# Walking a helical minibinder across a DUF3237 domain

The surface covered here is a greasy patch on β-strands, lined with phenylalanines and flanked by loops and a helical segment that add polar and charged groups. It belongs to a DUF3237 domain-containing protein from unclassified Symploca. The binder is a 66-residue minibinder that meets this patch with two helices.

Everything below, structures and outcomes alike, is what a structure prediction model expects, and real binding may differ.

Target sequence: MTIVNVGDLICEIEMKFTKVTEYGINLNDLRSGAADIHPSGVRFDFVFDGIVRGSRLNGTITGIDYLYIRPDAQFHTRIYATLTTNDGVNISCLSEGATVQQEGSTLFPIRNKVSFITASPDYEWLNQIQGLSIGMADPGKGVDVKIYEP

Starting binder sequence: MSEAARELEALMERVERAVEELARAGADPEIIRRLAAIYFYLAIMLIELEQRDREDDDRRRRRRRR

Structure prediction before any mutation:
């Protein structure tokens, strides 16, 4: 018998960024004395890969964060990823959230919604989940998150 | 990791420490924000540099096979 609580841990993910695409802003823009965000905002694509560990979900993950930084410095993440289980099943992952750089720090807190899509019978229980991804991103070191089923 | 990537990583560590020290000292939040933005852009450069290093290594491996 299952008792519904605040949430169960689905997996932990450690990710590294492997490629970035810039859309018109770089360190040269900082030298102007206005390292400020363009009035239209700023866009980056961050390609990543990582390792997924959990009791029910294990494997690797690859994806892209189509990051948008608002003119007020709020970071909006939109992540499309493929989770490939150790037994070879592909699971589509979508993750979305907003963050701002933690005060006095280089870190970004992560609180994202996460959803999963797969037709594979062993993993279709994921299709019913509205997940929460909670953790920290360090742009220079990588990202560590835990995904919960609330 | 190339020597350039190691030097960039070391610079980023110094910037990270400066952000933390200034925050503890209660420095102007705008100065801290700008320094943290510099760290973010240096991280982007490190990702690009490491990507190029991987691409260079791949080309070297292909050439050795002749």
């Amino acid at each position: 018998m299952t008792i519904v609580n605040v949430g169960d841990l689905i997996c932990e993910i450690e990710m590294k960024f492997t490629k970035v695409t810039e859309y018109g802003i770089n360190l040269n823009d900082l030298r102007s004395g206005a390292a400020d965000i363009h009035p239209s905002g700023v866009r980056f694509d961050f390609v990543f890969d990582g390792i997924v560990r959990g009791s029910r979900l294990n494997g690797t993950i690859t994806g892209i964060d189509y990051l948008y930084i608002r003119p007020d410095a709020q970071f909006h993440t939109r992540i499309y990823a493929t989770l490939t289980t150790n037994d070879g099943v592909n699971i589509s992952c979508l993750s979305e959230g907003a963050t701002v750089q933690q005060e006095g720090s280089t870190l970004f807190p992560i609180r994202n919604k996460v959803s999963f899509i797969t037709a594979s019978p062993d993993y279709e229980w994921l299709n019913q989940i509205q997940g929460l991804s909670i953790g920290m991103a360090d742009p220079g070191k990588g990202v560590d998150v835990k995904i919960y089923e609330p | 990791m190339s020597e350039a990537a190691r030097e960039l990583e070391a610079l980023m560590e110094r910037v990270e420490r400066a952000v933390e020290e200034l925050a503890r000292a209660g420095a102007d939040p705008e100065i801290i924000r700008r320094l943290a933005a510099i760290y973010f852009y240096l991280a982007i450069m490190l990702i690009e540099l490491e990507q190029r290093d991987r691409e260079d290594d791949d080309r070297r491996r292909r050439r050795r096979r002749r």

In the starting model, binder helix 2 did most of the work. Its F40 and I44 sat against target F44 and F46, with F40 also reaching I69, F75 and P139. I47 packed against F17, K19, V20 and F46, while Y41 lay near I25, L27, L30 and F44. Y39 packed against T106 and D138 and hydrogen-bonded to D138. Helix 1 contributed less: V19 met S105, A23 met G104, and E16 formed a salt bridge with K141 despite lying close to the like-charged D138. This design was the first reference.

## Trial 1: A36M + L42F

Together, the mutations A36M and L42F were strongly disfavored by the calculation, so the starting design stayed the reference. Both residues are on helix 2. A36 had only grazed target Q101 and S105, and L42 had only grazed L27. With both side chains enlarged, the model no longer settled on a trustworthy placement. Extra bulk may have been hard to fit, but the pair cannot show which mutation mattered.

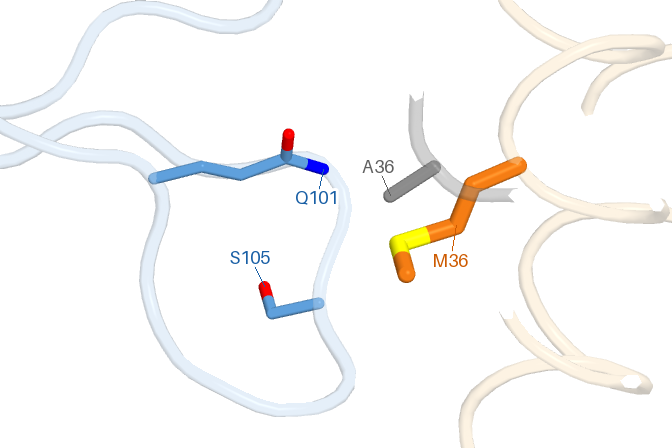
Close-up of A36M, with the old side chain in gray, the new one in orange, and target residues Q101 and S105 in blue. In every panel, a dashed line is a polar contact in that particular model; a bond that most other predictions lack is treated as absent in the text.

## Trial 2: I44V

The single mutation I44V made the modelled interface deteriorate greatly, and the reference did not change. I44, on helix 2, had packed against V20, E22, F44 and F46 of the target. Valine is also hydrophobic, but one carbon smaller, and the predicted binding arrangement became unreliable. Lost packing is a plausible cause, though the old contacts alone don't explain so large a drop from so small a change.

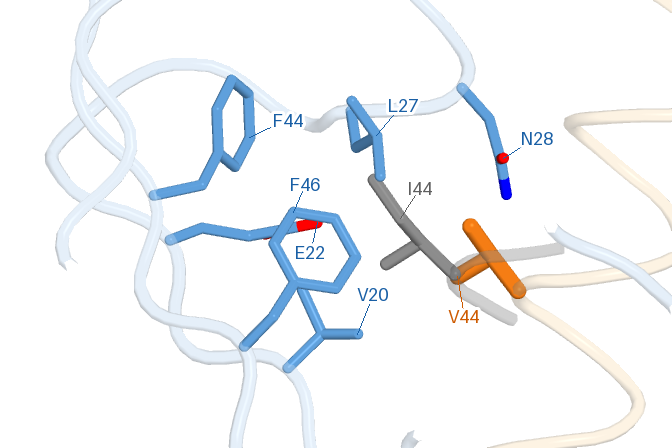
Close-up of I44V, with target residues V20, E22, L27, N28, F44 and F46.

## Trial 3: Y39R + A43L

The combination of Y39R and A43L was far less likely to bind, by the model, and the starting design remained the reference. On helix 2, Y39 had packed against target T106 and D138 and hydrogen-bonded to D138, while the small A43 had rested on P139. Arginine swapped an aromatic ring for a long positive chain, and leucine added bulk. No dependable pose emerged, and the fault cannot be assigned to either mutation; the nearby negative charge of D138 was evidently not enough to rescue the pair.

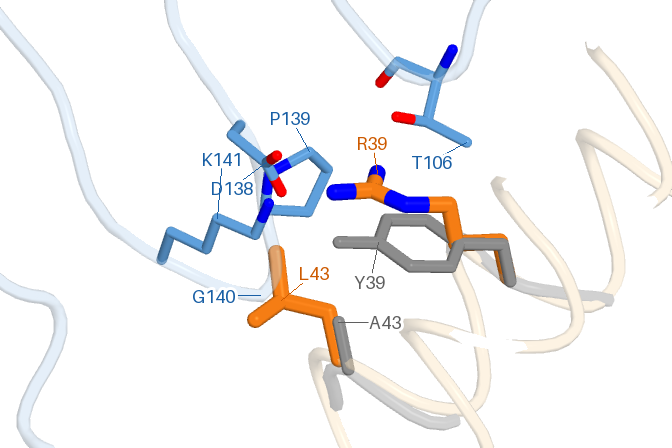
Close-up of Y39R and A43L laid onto the earlier design's pose, with target residues T106, D138, P139, G140 and K141.

## Trial 4: V19E

V19E was predicted to be very harmful, and the reference stayed as it was. V19 is on helix 1, where it had packed against S105 of the target. Glutamate replaced this compact hydrophobic side chain with a longer, charged one, and the model lost confidence in how the two proteins meet. A likely reason is that a charge is poorly suited to a spot where valine had been making simple packing contact.

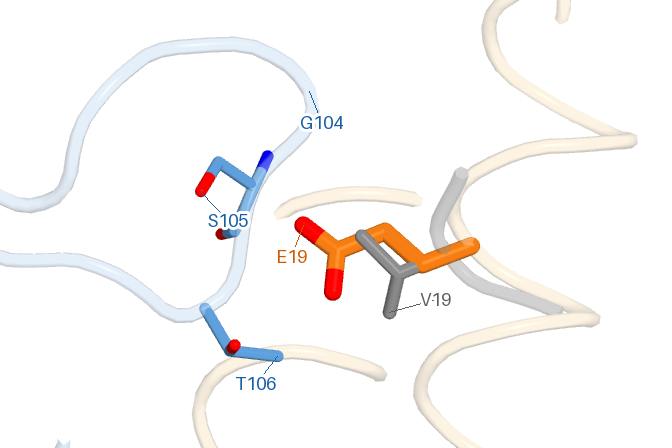
Close-up of V19E laid onto the earlier design's pose, with target residues G104, S105 and T106.

## Trial 5: A37F

A37F improved the modelled interface clearly, and the variant became the new reference. Alanine at this helix 2 position had made no lasting contact with the target. Phenylalanine packed against F75, extending the hydrophobic contact. Next to it, A36 gained a hydrogen bond from its backbone to Q101 and packed against T106. The added aromatic contact probably helped.

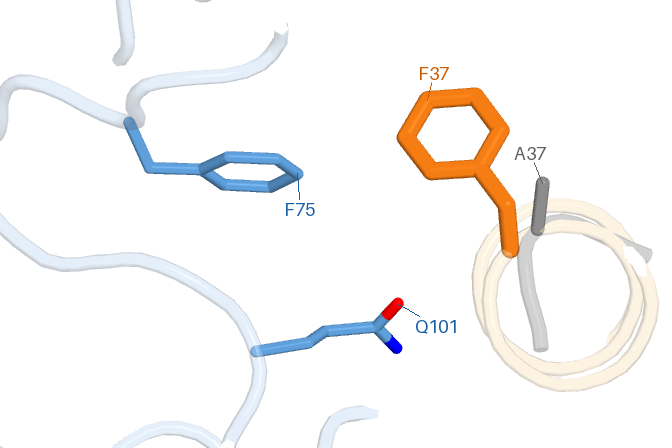
Close-up of A37F, with target residues F75 and Q101.

## Trial 6: M12L + I38E

With M12L and I38E added to A37F, the design ranked higher again, and both mutations were carried forward. M12, on helix 1, had only brushed G140, and L12 made no lasting contact. On helix 2, I38 had touched L30 lightly; the side chain of E38 instead hydrogen-bonded to the backbone of target G33. Y41 and I44 also packed against L27, while A36 lost its contact with T106. The new polar contact is the more visible change, but the two mutations were not tested apart.

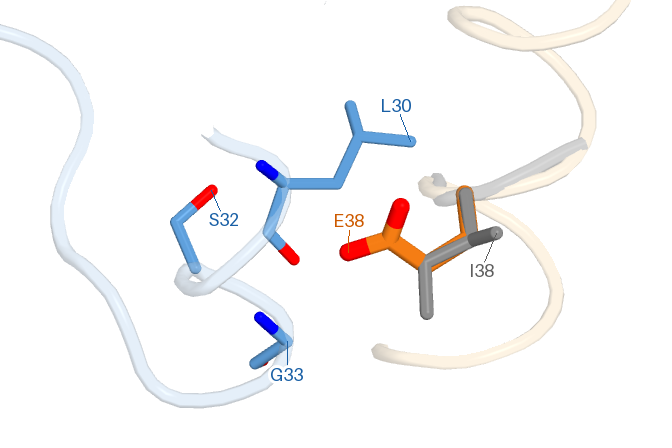
Close-up of I38E, with target residues L30, S32 and G33.

## Trial 7: E16Q + Y39L

E16Q and Y39L, made together, ranked far lower than the reference, which was kept. E16 on helix 1 had held a salt bridge with K141 and packed against T106, while lying close to the like-charged D138. Y39 on helix 2 had packed against T106, D138, P139 and G140 and hydrogen-bonded to D138. Glutamine removed the charge needed for the salt bridge, and leucine removed the hydroxyl and the ring. The predicted pose became uncertain; either loss could have contributed.

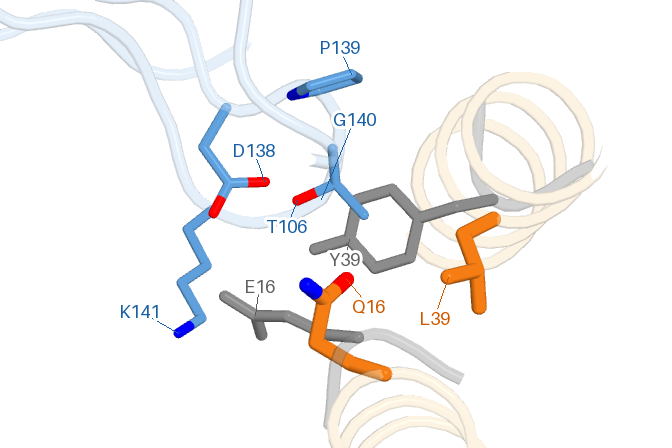
Close-up of E16Q and Y39L laid onto the earlier design's pose, with target residues T106, D138, P139, G140 and K141.

## Trial 8: Y41I + Q51E

Y41I and Q51E together were favored by the calculation, a clear gain that made this variant the new reference. Both lie on helix 2. Y41 had packed against L27, L30 and F44; the smaller I41 kept L27 and L30, gave up F44 and met R31. Q51 had packed against K19, and E51 kept that contact while adding a salt bridge. Elsewhere, E38 formed a salt bridge with R31 and F37 reached L30, while E16 no longer packed against T106. Better charge pairing may have helped, though the share owed to each mutation is unknown.

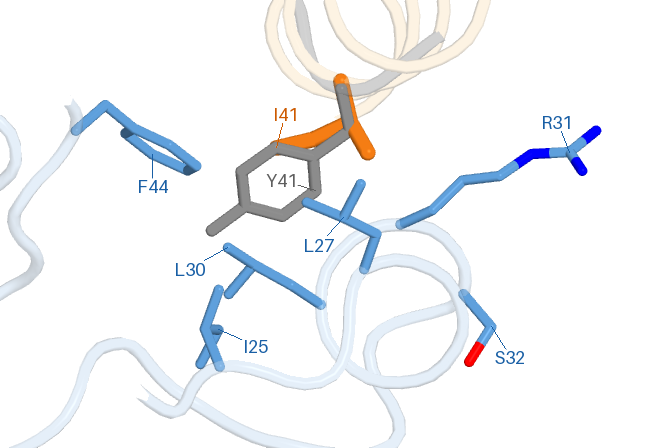
Close-up of Y41I, with target residues I25, L27, L30, R31, S32 and F44.

## Trial 9: A43S

A43S was predicted to be harmless but no improvement, so the reference was unchanged. A43 on helix 2 had packed against P139. Serine, only slightly larger, kept that contact, and its side chain added a hydrogen bond to the backbone of G140. The extra bond brought no visible benefit in the ranking.

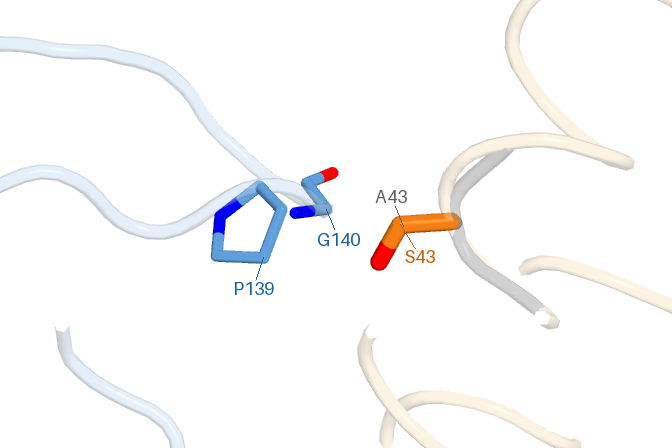
Close-up of A43S, with target residues P139 and G140.

## Trial 10: F37Y

F37Y was predicted to be severely harmful, and F37 was retained in the reference. In helix 2, the phenylalanine had packed against L30 and F75, with its backbone hydrogen-bonded to Q101. Tyrosine kept the ring but added a hydroxyl, and the model could no longer place the binder reliably. The added polar group may sit badly in this hydrophobic contact.

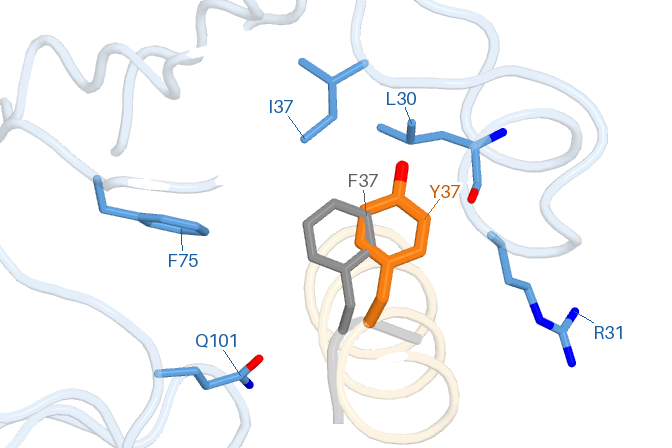
Close-up of F37Y laid onto the earlier design's pose, with target residues L30, R31, I37, F75 and Q101.

## Trial 11: E16A + M45D

E16A and M45D left the predicted ranking essentially level, and the reference stayed. On helix 1, A16 lost the salt bridge with K141, but also the like charge near D138, and only skimmed T106. On helix 2, M45 had packed against L27 and N28; D45 formed a salt bridge with R31 instead. Binder R33 also gained a salt bridge with E103 and A36 a contact with T106, while L42 lost its contact with R31. Gains and losses may have offset each other.

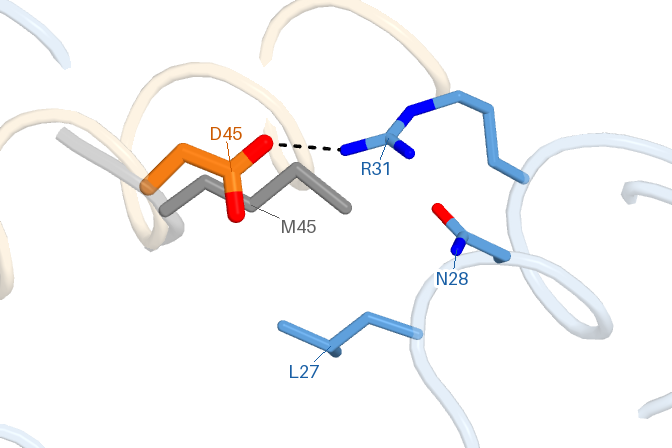
Close-up of M45D, with target residues L27, N28 and R31.

## Trial 12: F37L + F40Y

F37L and F40Y together made the modelled interface much worse, and neither was carried forward. Both positions are on helix 2. F37 had packed against L30 and F75, and F40 against F44, F46, I69, F75, F108 and P139. Leucine removed one aromatic ring, while tyrosine put a hydroxyl on the other. The model lost its firm pose, perhaps because this hydrophobic cluster tolerates such changes poorly, but the two effects cannot be separated.

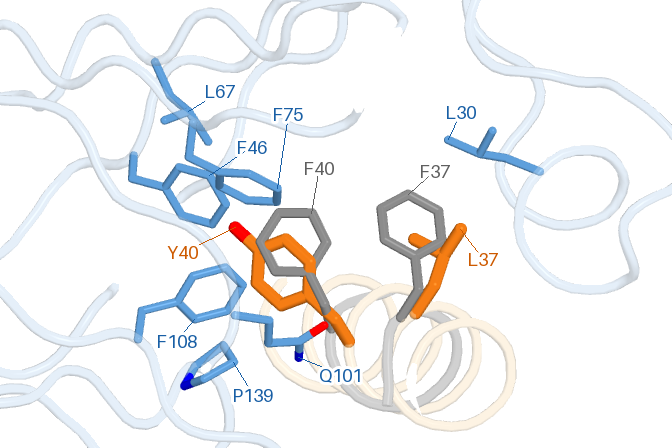
Close-up of F40Y and F37L laid onto the earlier design's pose, with target residues L30, F46, L67, F75, Q101, F108 and P139.

## Trial 13: R52Q

R52Q made no real difference to the ranking, so the reference was kept. R52 lies on helix 2 but had no lasting contact with the target, and neither did Q52. Losing a positive charge there probably mattered little because the side chain was not engaged.

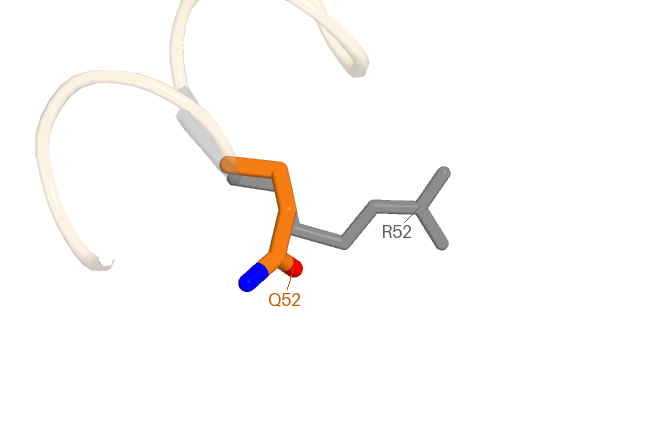
Close-up of R52Q, with no target residue close enough to be drawn.

## Trial 14: A43S + E48K

A43S and E48K gave a design about as likely to bind as the reference, by the model, and were not adopted. S43 again packed against P139 and hydrogen-bonded to the backbone of G140. At position 48, also on helix 2, glutamate had lain near the like-charged E22. Lysine formed a salt bridge with E22, packed against L27, and hydrogen-bonded through its side chain to the backbone of V20. Why these apparent gains did not lift the ranking is not clear from the contacts.

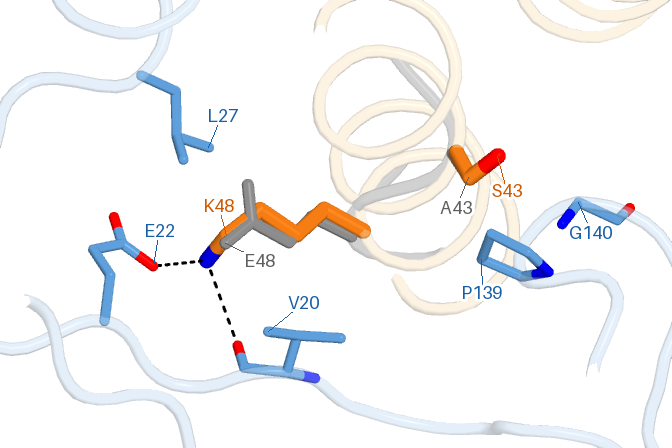
Close-up of E48K and A43S, with target residues V20, E22, L27, P139 and G140.

## Trial 15: M1P + E50Q

M1P and E50Q were neutral in the prediction, and the reference held. M1 is in the loop at the start of the chain and E50 is on helix 2. Neither had a lasting contact with the target before or after mutation, which fits the lack of effect.

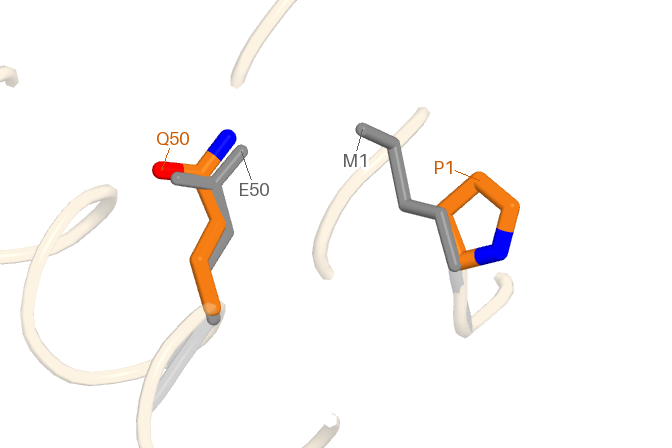
Close-up of E50Q and M1P, with no target residue close enough to be drawn.

## Trial 16: E13D + E30R

E13D and E30R ranked level with the reference and did not replace it. D13, on helix 1, came just within reach of K141, where E13 had made no lasting contact. Position 30, on helix 2, stayed free of the target despite its reversed charge. E16 regained packing against T106 and binder R33 formed a salt bridge with E103, but these contacts brought no clear gain.

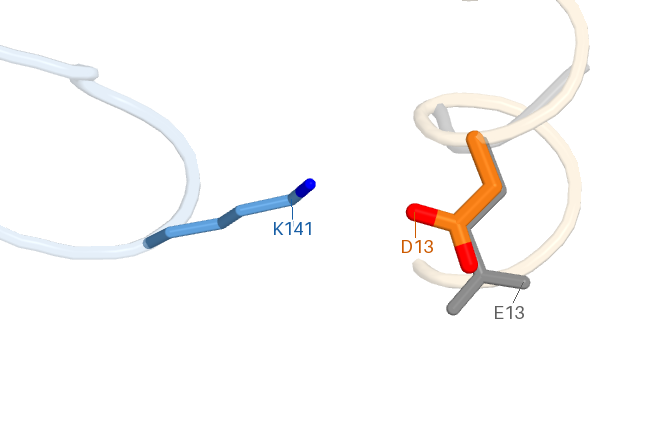
Close-up of E13D, with target residue K141.

## The final design

The best design was the reference set in trial 8. It carries A37F, M12L, I38E, Y41I and Q51E, and was predicted to be far better than the start, with a confidently modelled interface.

Final binder sequence: MSEAARELEALLERVERAVEELARAGADPEIIRRLAFEYFILAIMLIELEERDREDDDRRRRRRRR

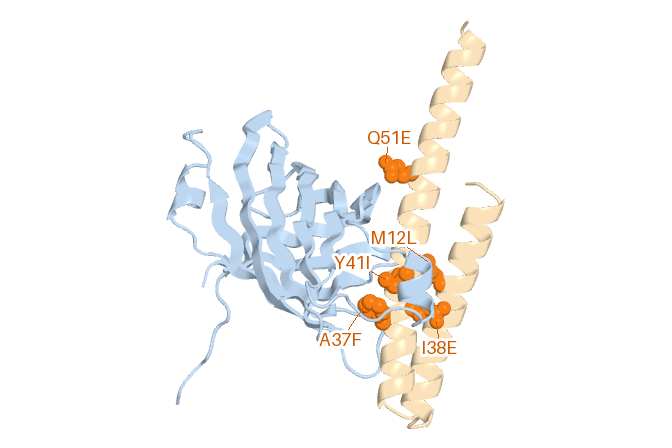
The whole final complex, with the target in pale blue, the binder in pale orange, and the side chains that differ from the start as orange spheres.

## What this target wants from a binder

The predictions favor a hydrophobic stripe along helix 2. Position 37 is best filled by phenylalanine: it beat alanine, and adding a hydroxyl alone was very harmful. F40 covers the phenylalanine-rich strands and is worth keeping, though its tyrosine variant was tested only alongside F37L. I44 deserves particular care, since even valine was strongly disfavored. I47 also packs into this patch, but was never varied. Isoleucine suits position 41 in the final design, although it arrived together with Q51E.

Around that stripe, charges should match their neighbors. Glutamates at 38 and 51 pair with target R31 and K19, and both came in with improved designs, but never alone. Y39 joins packing to a hydrogen bond with D138; both attempts to replace it failed badly, each with a partner mutation. The E16 salt bridge with K141 seems less essential, because E16A was tolerated together with M45D. Better-looking charge contacts do not guarantee a better ranking, as E48K showed.

On helix 1, V19 should stay small and hydrophobic rather than become glutamate. Position 43 accepts alanine or serine, while leucine there remains doubtful. Extra bulk at 36 and 42 is also best avoided until each is tested separately. Positions without lasting target contacts, such as 52, offer freedom to change but, on these predictions, little to gain.